Designing a minibinder against a Spirochaetota nucleotidyltransferase domain-containing protein

Target sequence: MNKEQLVTTLKQFFNEHAQQWNVTMAFLYGSWAHGMQRNDSDIDIAIMMKINDPDEIFDSVNSITLSLTDLLHREVNVLYIDDDISKPMLHYNAIVKGEVVYFDDFTHYVDVVLKAIGQMEDFSVFGLTWQKQIAEQNLKDLRNA

Starting binder sequence: MEELIKDLYPLMPPVMEELANADPSDIKRVKELLKAAKKVSKMIKRVSKRLEKMEKEEEKENQ

This is the structural model for those sequences.
Amino acid sequence: MNKEQLVTTLKQFFNEHAQQWNVTMAFLYGSWAHGMQRNDSDIDIAIMMKINDPDEIFDSVNSITLSLTDLLHREVNVLYIDDDISKPMLHYNAIVKGEVVYFDDFTHYVDVVLKAIGQMEDFSVFGLTWQKQIAEQNLKDLRNA
Amino acid sequence: MEELIKDLYPLMPPVMEELANADPSDIKRVKELLKAAKKVSKMIKRVSKRLEKMEKEEEKENQ
């Protein structure tokens, strides 16, 4: 199975089953999305859902993981992404750097991509300051050692 | 920050293609797609301004 076949299979799967699990968006990310996979590489999938109940989210993620594992005959990791896109680097790598395989509505997909970029923009400003402070402290520690 | 701009630009062609393929009589859909295009443009402008600001601050620090 190559990346193109994987993407086609994932698009078909989510087009058929997304509504049963209230999935609004799905992305292929990780090594398969960038063509850097080994033959035995895990398949990394990220999903967004219309569900707010954590137990229901957990059950749906597990069901999707099992269904995809059975379909693809490979280990599948499913990442849930919240509506606030609360882990900017991780979620950005799936939403923006990954490959979309399903969305419920194109304009919703545009909004999600823009939100992920906005969260990453904010993280980049805050994260650079924090990283700079850590690097300066590490340099001071080396000098005083 | 330059990486964010490189990720934004590829979003505009799909939006314009959706507009080009939309039924012009479906006014609701056309308005939704125009709004999406506006949002993409606004984000490009916002990120570009921040990048320009950061480049000016770097030049100041290197003087």

All structures and effects described here are computed predictions, plausible but unverified by measurement.

The first candidate has glutamine in place of the binder's Glu3 and leucine in place of Pro14, both in helix 1, and arginine in place of Glu32 in helix 2. Predicted affinity increases. Arg32 forms a salt bridge with target Asp105, taking over from binder Arg29. Gln3 gives up a salt bridge with target Lys97, and Leu14 only grazes target Phe106, where the proline rested. Exchanging a negative charge for a positive one near Asp105 may explain the gain, although the mutations are not tested separately. This candidate becomes the running best.

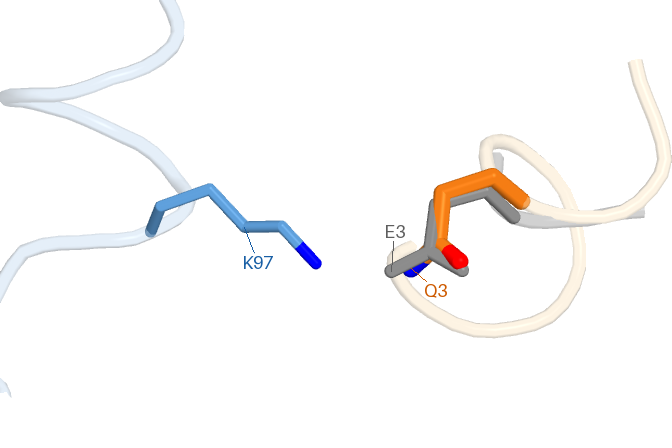
Glutamine in place of Glu3 near target Lys97, with the old side chain gray, the new one orange and target residues blue. In every panel, a dashed line is a polar contact in that particular model; the discussion ignores those that don't recur across predictions.

The next candidate puts asparagine in place of Lys39 in helix 2. The mutation is predicted to be neutral. The short, uncharged amide loses the lysine's salt bridge to target Asp111, while other contacts shift along the helix, with binder Met43 now meeting target Gly118. The salt bridge appears dispensable here, and the running best is unchanged.

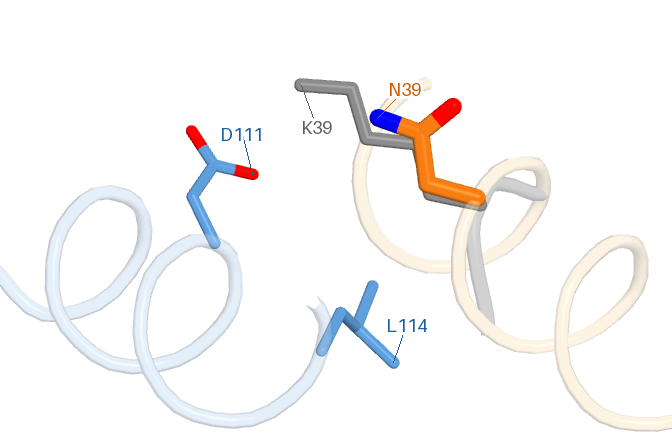
Asparagine in place of Lys39, with target Asp111 and Leu114.

Alanine in place of Leu8, arginine in place of Ile27 and alanine in place of Lys60 are together predicted to weaken binding. In helix 1, Leu8 lies against target Ile117, which a methyl group can scarcely reach. Positions 27 and 60 make no lasting target contact before or after. Lost hydrophobic contact is the likeliest cause, though the other mutations could affect the binder's own fold. None is kept.

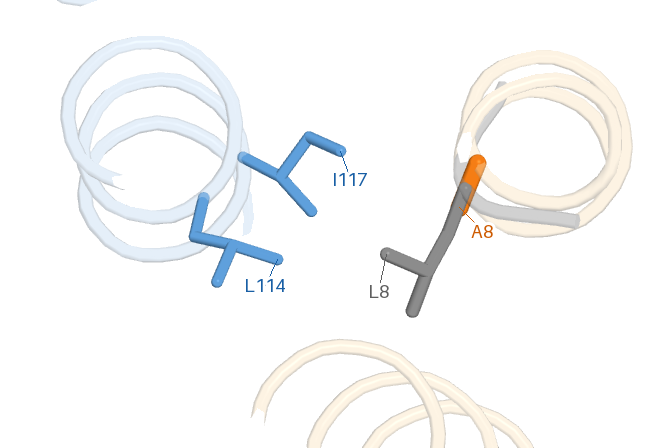
Alanine in place of Leu8, with target Leu114 and Ile117.

Tyrosine in place of Arg32 is disfavored by the calculation. The salt bridge with target Asp105 disappears, and the ring merely brushes target Thr107. Because this mutation is made alone, it gives direct support for keeping the arginine, probably for its positive charge.

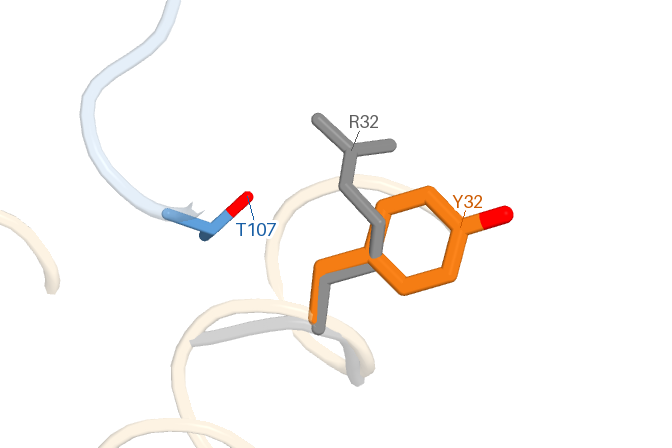
Tyrosine in place of Arg32 near target Thr107, with the old binder overlaid on the new pose.

With glycine in place of Pro13 in helix 1 and glutamate in place of Lys38 in helix 2, the modelled interface improves. Neither position holds a steady contact with the target, so any effect is presumably indirect. Binder Leu14 now settles against target Phe106, Leu4 reaches target Ile117, and Arg46 lies closer against target Glu121. Removing a proline may let helix 1 adjust, but the charge reversal could matter as well. Both mutations enter the running best.

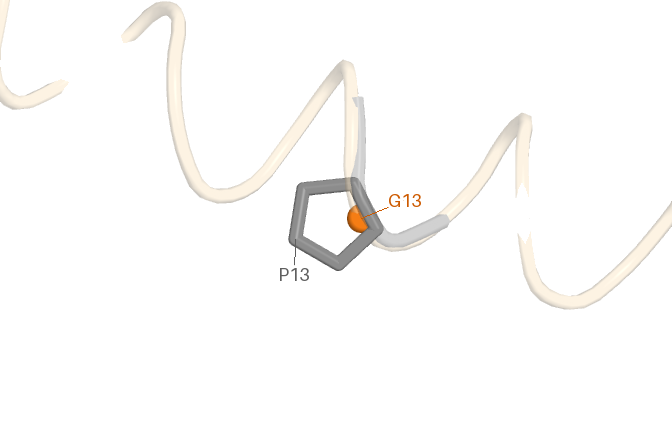
Glycine in place of Pro13, with no target residue near enough to be drawn.

Tryptophan in place of Arg29 in helix 2 leaves predicted affinity essentially unchanged. The arginine no longer has a stable partner on the target, whereas the indole lies against target Phe106 and Thr107. Binder Arg46 meanwhile loses some contact with target Glu121. The added surface brings no net benefit, and Arg29 stays.

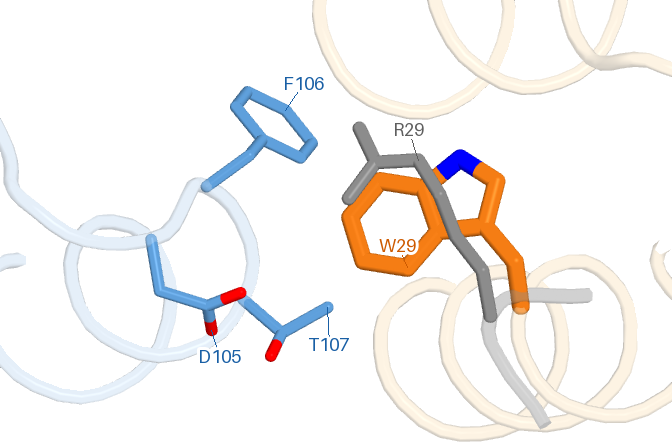
Tryptophan in place of Arg29, with target Asp105, Phe106 and Thr107.

Methionine in place of Val47, further along helix 2, is predicted to strengthen binding. Valine hardly reaches target Glu121, but the longer, flexible methionine lies against both that residue and target Ile117. Binder Met43 also gains contact with Ile117. Better coverage of this hydrophobic side chain seems to outweigh what is lost: the contact of binder Leu4 with Ile117 and the salt bridge from binder Arg46 to target Asp122. Met47 joins the running best.

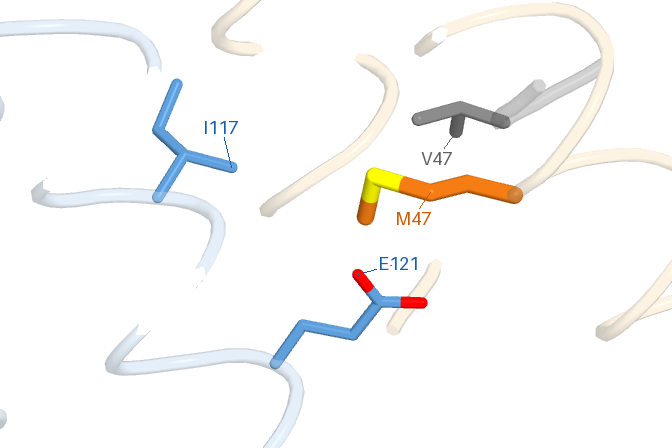
Methionine in place of Val47, with target Ile117 and Glu121.

The following candidate combines phenylalanine in place of Leu11, alanine in place of Arg32 and aspartate in place of Ala36. Predicted affinity decreases. In helix 1, Phe11 keeps the leucine's contacts with target Val110 and Val113 but trades Leu114 for Tyr109, and binder Leu14 and Val15 each lose a hydrophobic contact. Ala32 can form neither the arginine's salt bridge to target Asp105 nor its hydrogen bond to target Thr107, although Asp36 supplies a new hydrogen bond to that threonine. The result agrees with the earlier loss of Arg32, but the bulky ring may share the blame. The candidate is set aside.

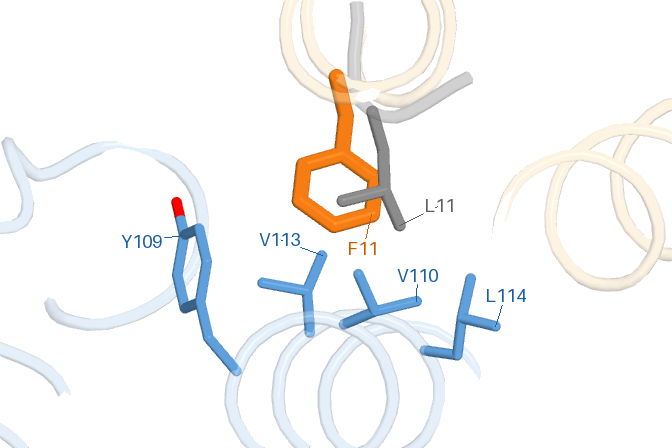
Phenylalanine in place of Leu11, with target Tyr109, Val110, Val113 and Leu114.

Isoleucine in place of Leu4 and alanine in place of Glu18, both in helix 1, are jointly predicted to be deleterious. Leu4 fits against target Tyr92, Met120 and Glu121, whereas isoleucine, which branches closer to the backbone, retains only Met120. Ala18 still touches target Phe106, as the glutamate does. The contacts therefore point toward position 4, and neither mutation is retained.

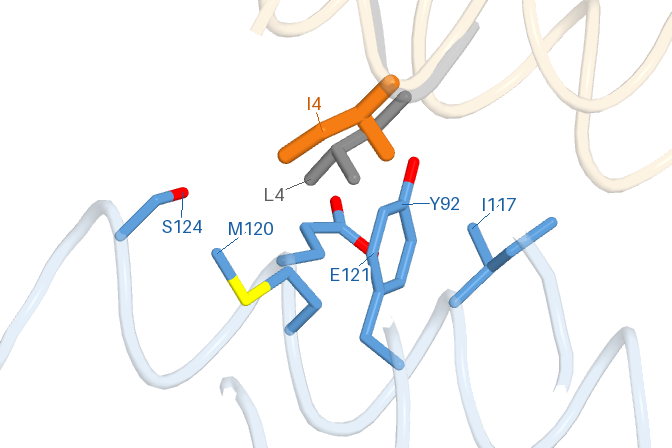
Isoleucine in place of Leu4, with target Tyr92, Ile117, Met120, Glu121 and Ser124.

Asparagine in place of Glu18, threonine in place of Val40 and asparagine in place of the terminal Gln63 are predicted to be neutral as a set. Asn18 preserves the contact with target Phe106. In helix 2, threonine has nearly the shape of valine and still rests against target Leu114, while residue 63 stays clear of the target. The running best remains as it is.

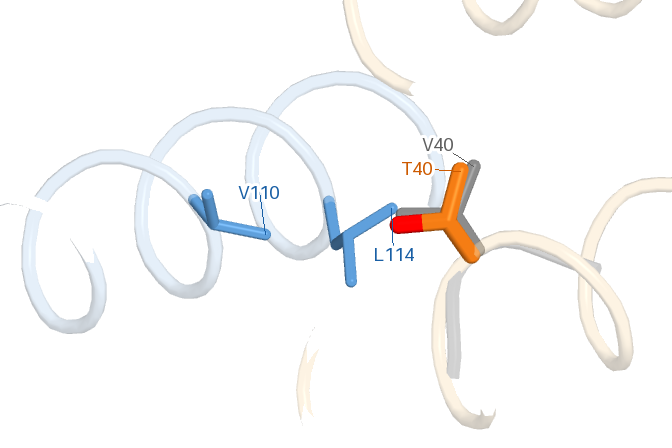
Threonine in place of Val40, with target Val110 and Leu114.

With arginine in place of Leu4 and methionine in place of Lys39, the modelled interface deteriorates sharply. Arg4 keeps the leucine's partners, adds target Ile117 and forms a salt bridge with target Glu121, but binder Arg46 loses its own bridge to that glutamate. Met39 gives up the bridge to target Asp111 and most of the contact with Leu114. Since asparagine is tolerated at position 39, the likelier problem is a charge placed among the largely nonpolar neighbors of position 4. Both mutations are discarded.

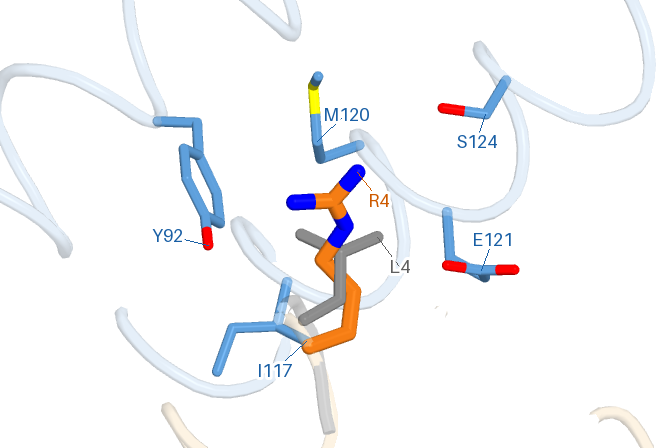
Arginine in place of Leu4, with target Tyr92, Ile117, Met120, Glu121 and Ser124.

Phenylalanine in place of Met54, late in helix 2, makes little difference to predicted affinity. The methionine's contact with target Leu128 gives way to a glancing one with target Val125. This edge of the interface seems to contribute little, and Met54 is left in place.

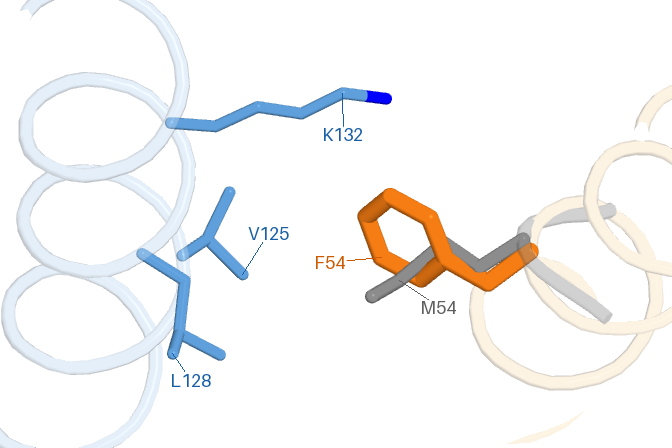
Phenylalanine in place of Met54, with target Val125, Leu128 and Lys132.

Tyrosine in place of Met1 together with arginine in place of Lys39 is strongly disfavored by the calculation. In the running best, the N-terminal Met1 lies against target Glu121, and Lys39 meets target Asp111 and Leu114. The mutant cannot be placed on the target with any confidence, so there are no reliable new contacts to explain the result. Neither mutation is carried forward.

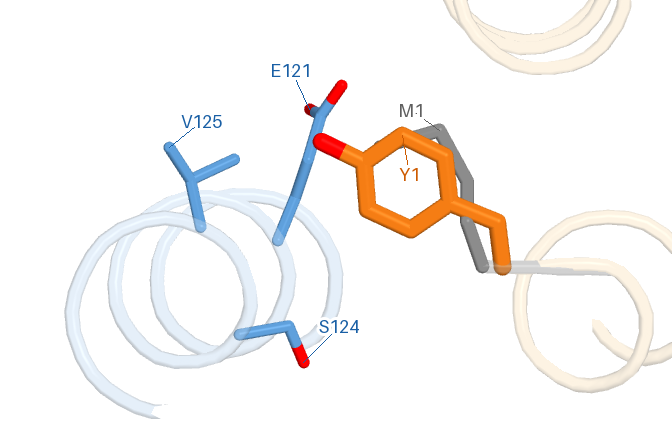
Tyrosine in place of Met1, with target Glu121, Ser124 and Val125.

Another candidate has glutamate in place of Gln3, glutamine in place of Glu18 and alanine in place of Met43. The combination is predicted to be neutral. Glu3 restores the salt bridge to target Lys97, and Gln18 maintains contact with target Phe106. Ala43 loses most of the methionine's contact with target Leu114 and Ile117, while binder Glu61 gains a salt bridge to target Lys132. Gains and losses may cancel, so this does not establish that Met43 is expendable. The running best stands.

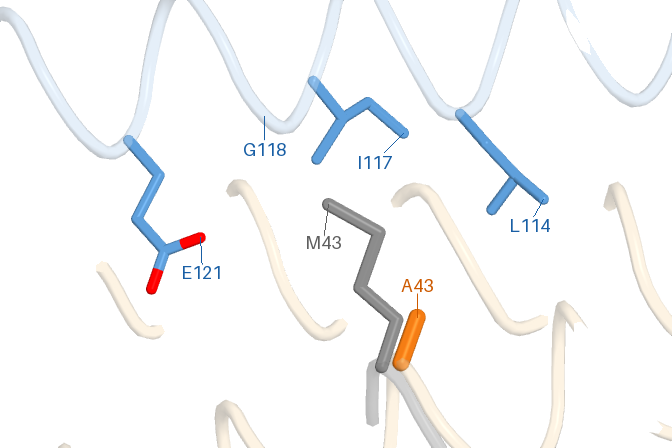
Alanine in place of Met43, with target Leu114, Ile117, Gly118 and Glu121.

Valine in place of Leu4 is predicted to weaken binding greatly. The shorter side chain only skims target Tyr92 and Ile117 and no longer rests against Met120 or Glu121. The effect spreads along the binder: Met1 loses target Glu121, Asp7 loosens against target Tyr92, and Val15 leaves target Val110. This single mutation suggests that hydrophobicity is not enough, and that the reach and shape of leucine help seat helix 1. Leu4 is kept.

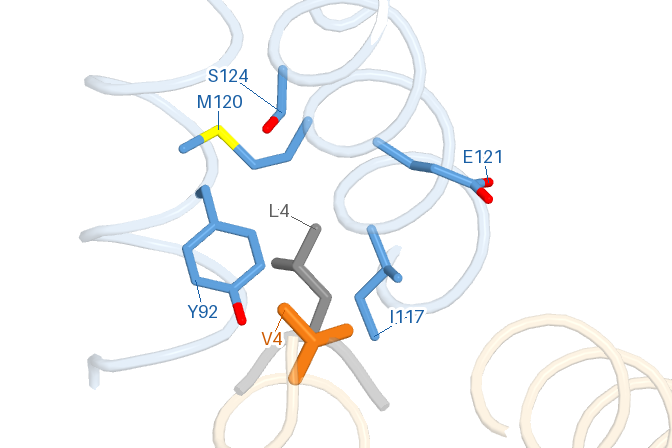
Valine in place of Leu4, with target Tyr92, Ile117, Met120, Glu121 and Ser124.

With leucine in place of Met1, phenylalanine in place of Met47 and arginine in place of Glu61, predicted affinity decreases steeply. Leu1 has only a faint contact with target Glu121. Phe47 meets target Ile117 and Glu121 just as methionine does, though a rigid ring may fit less comfortably. Arg61, near the end of helix 2, brings a positive charge close to target Lys132, where repulsion is expected. Any of these could contribute, and none is adopted.

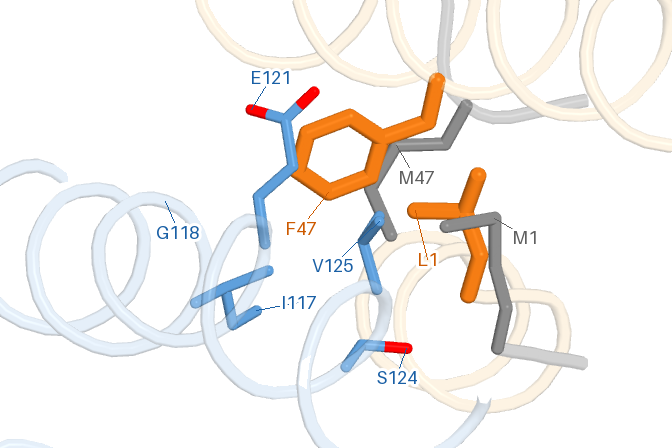
Phenylalanine in place of Met47 and leucine in place of Met1, with target Ile117, Gly118, Glu121, Ser124 and Val125.

Asparagine in place of Met1, asparagine in place of Asp7 and tyrosine in place of Glu61 are predicted to be highly deleterious together. Asn1 drifts away from target Glu121. In helix 1, Asn7 keeps the hydrogen bond to target Tyr92 and the contact with Val96, but without a charge it loses the salt bridge to Lys97. Tyr61 finds no lasting partner. The losses at positions 1 and 7 are both plausible causes, and the candidate is dropped.

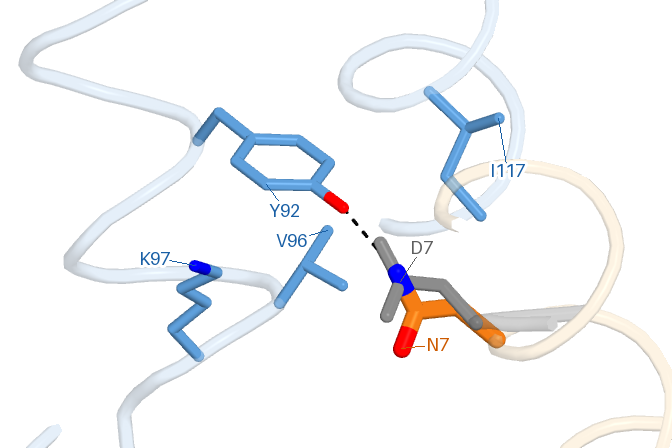
Asparagine in place of Asp7, with target Tyr92, Val96, Lys97 and Ile117.

The best design overall is the candidate that introduces Met47. It differs from the start by Gln3, Gly13, Leu14, Arg32, Glu38 and Met47, has a confidently modelled interface and is predicted to bind far more strongly.

Final binder sequence: MEQLIKDLYPLMGLVMEELANADPSDIKRVKRLLKAAEKVSKMIKRMSKRLEKMEKEEEKENQ

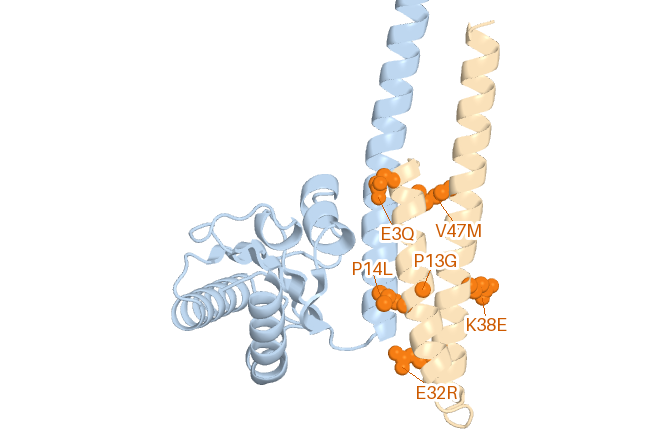
The final complex, with the target pale blue, the binder pale orange and side chains that differ from the start as orange spheres.

For this target, the predictions favor nonpolar side chains covering its helical stretch from Phe106 to Met120, with complementary charges at the margins. The clearest preferences on the binder are leucine at position 4, against target Tyr92, Met120 and Glu121; methionine at 47, reaching target Ile117; and arginine at 32, paired with target Asp105. Evidence from combined mutations also favors keeping Leu8 and Leu11 on the hydrophobic surface, Asp7 beside target Tyr92 and Lys97, and Met1, since every candidate that replaces it scores much worse in the calculation. Gly13 and Glu38 are favored as a pair, apparently acting indirectly.

Binder positions 18, 29, 39, 40 and 54 accept at least some substitutions with little predicted effect. The calculations advise against shortening Leu4 or removing Arg32 and, less certainly, against isoleucine or arginine at position 4, alanine at position 8, and a positive charge near target Lys132.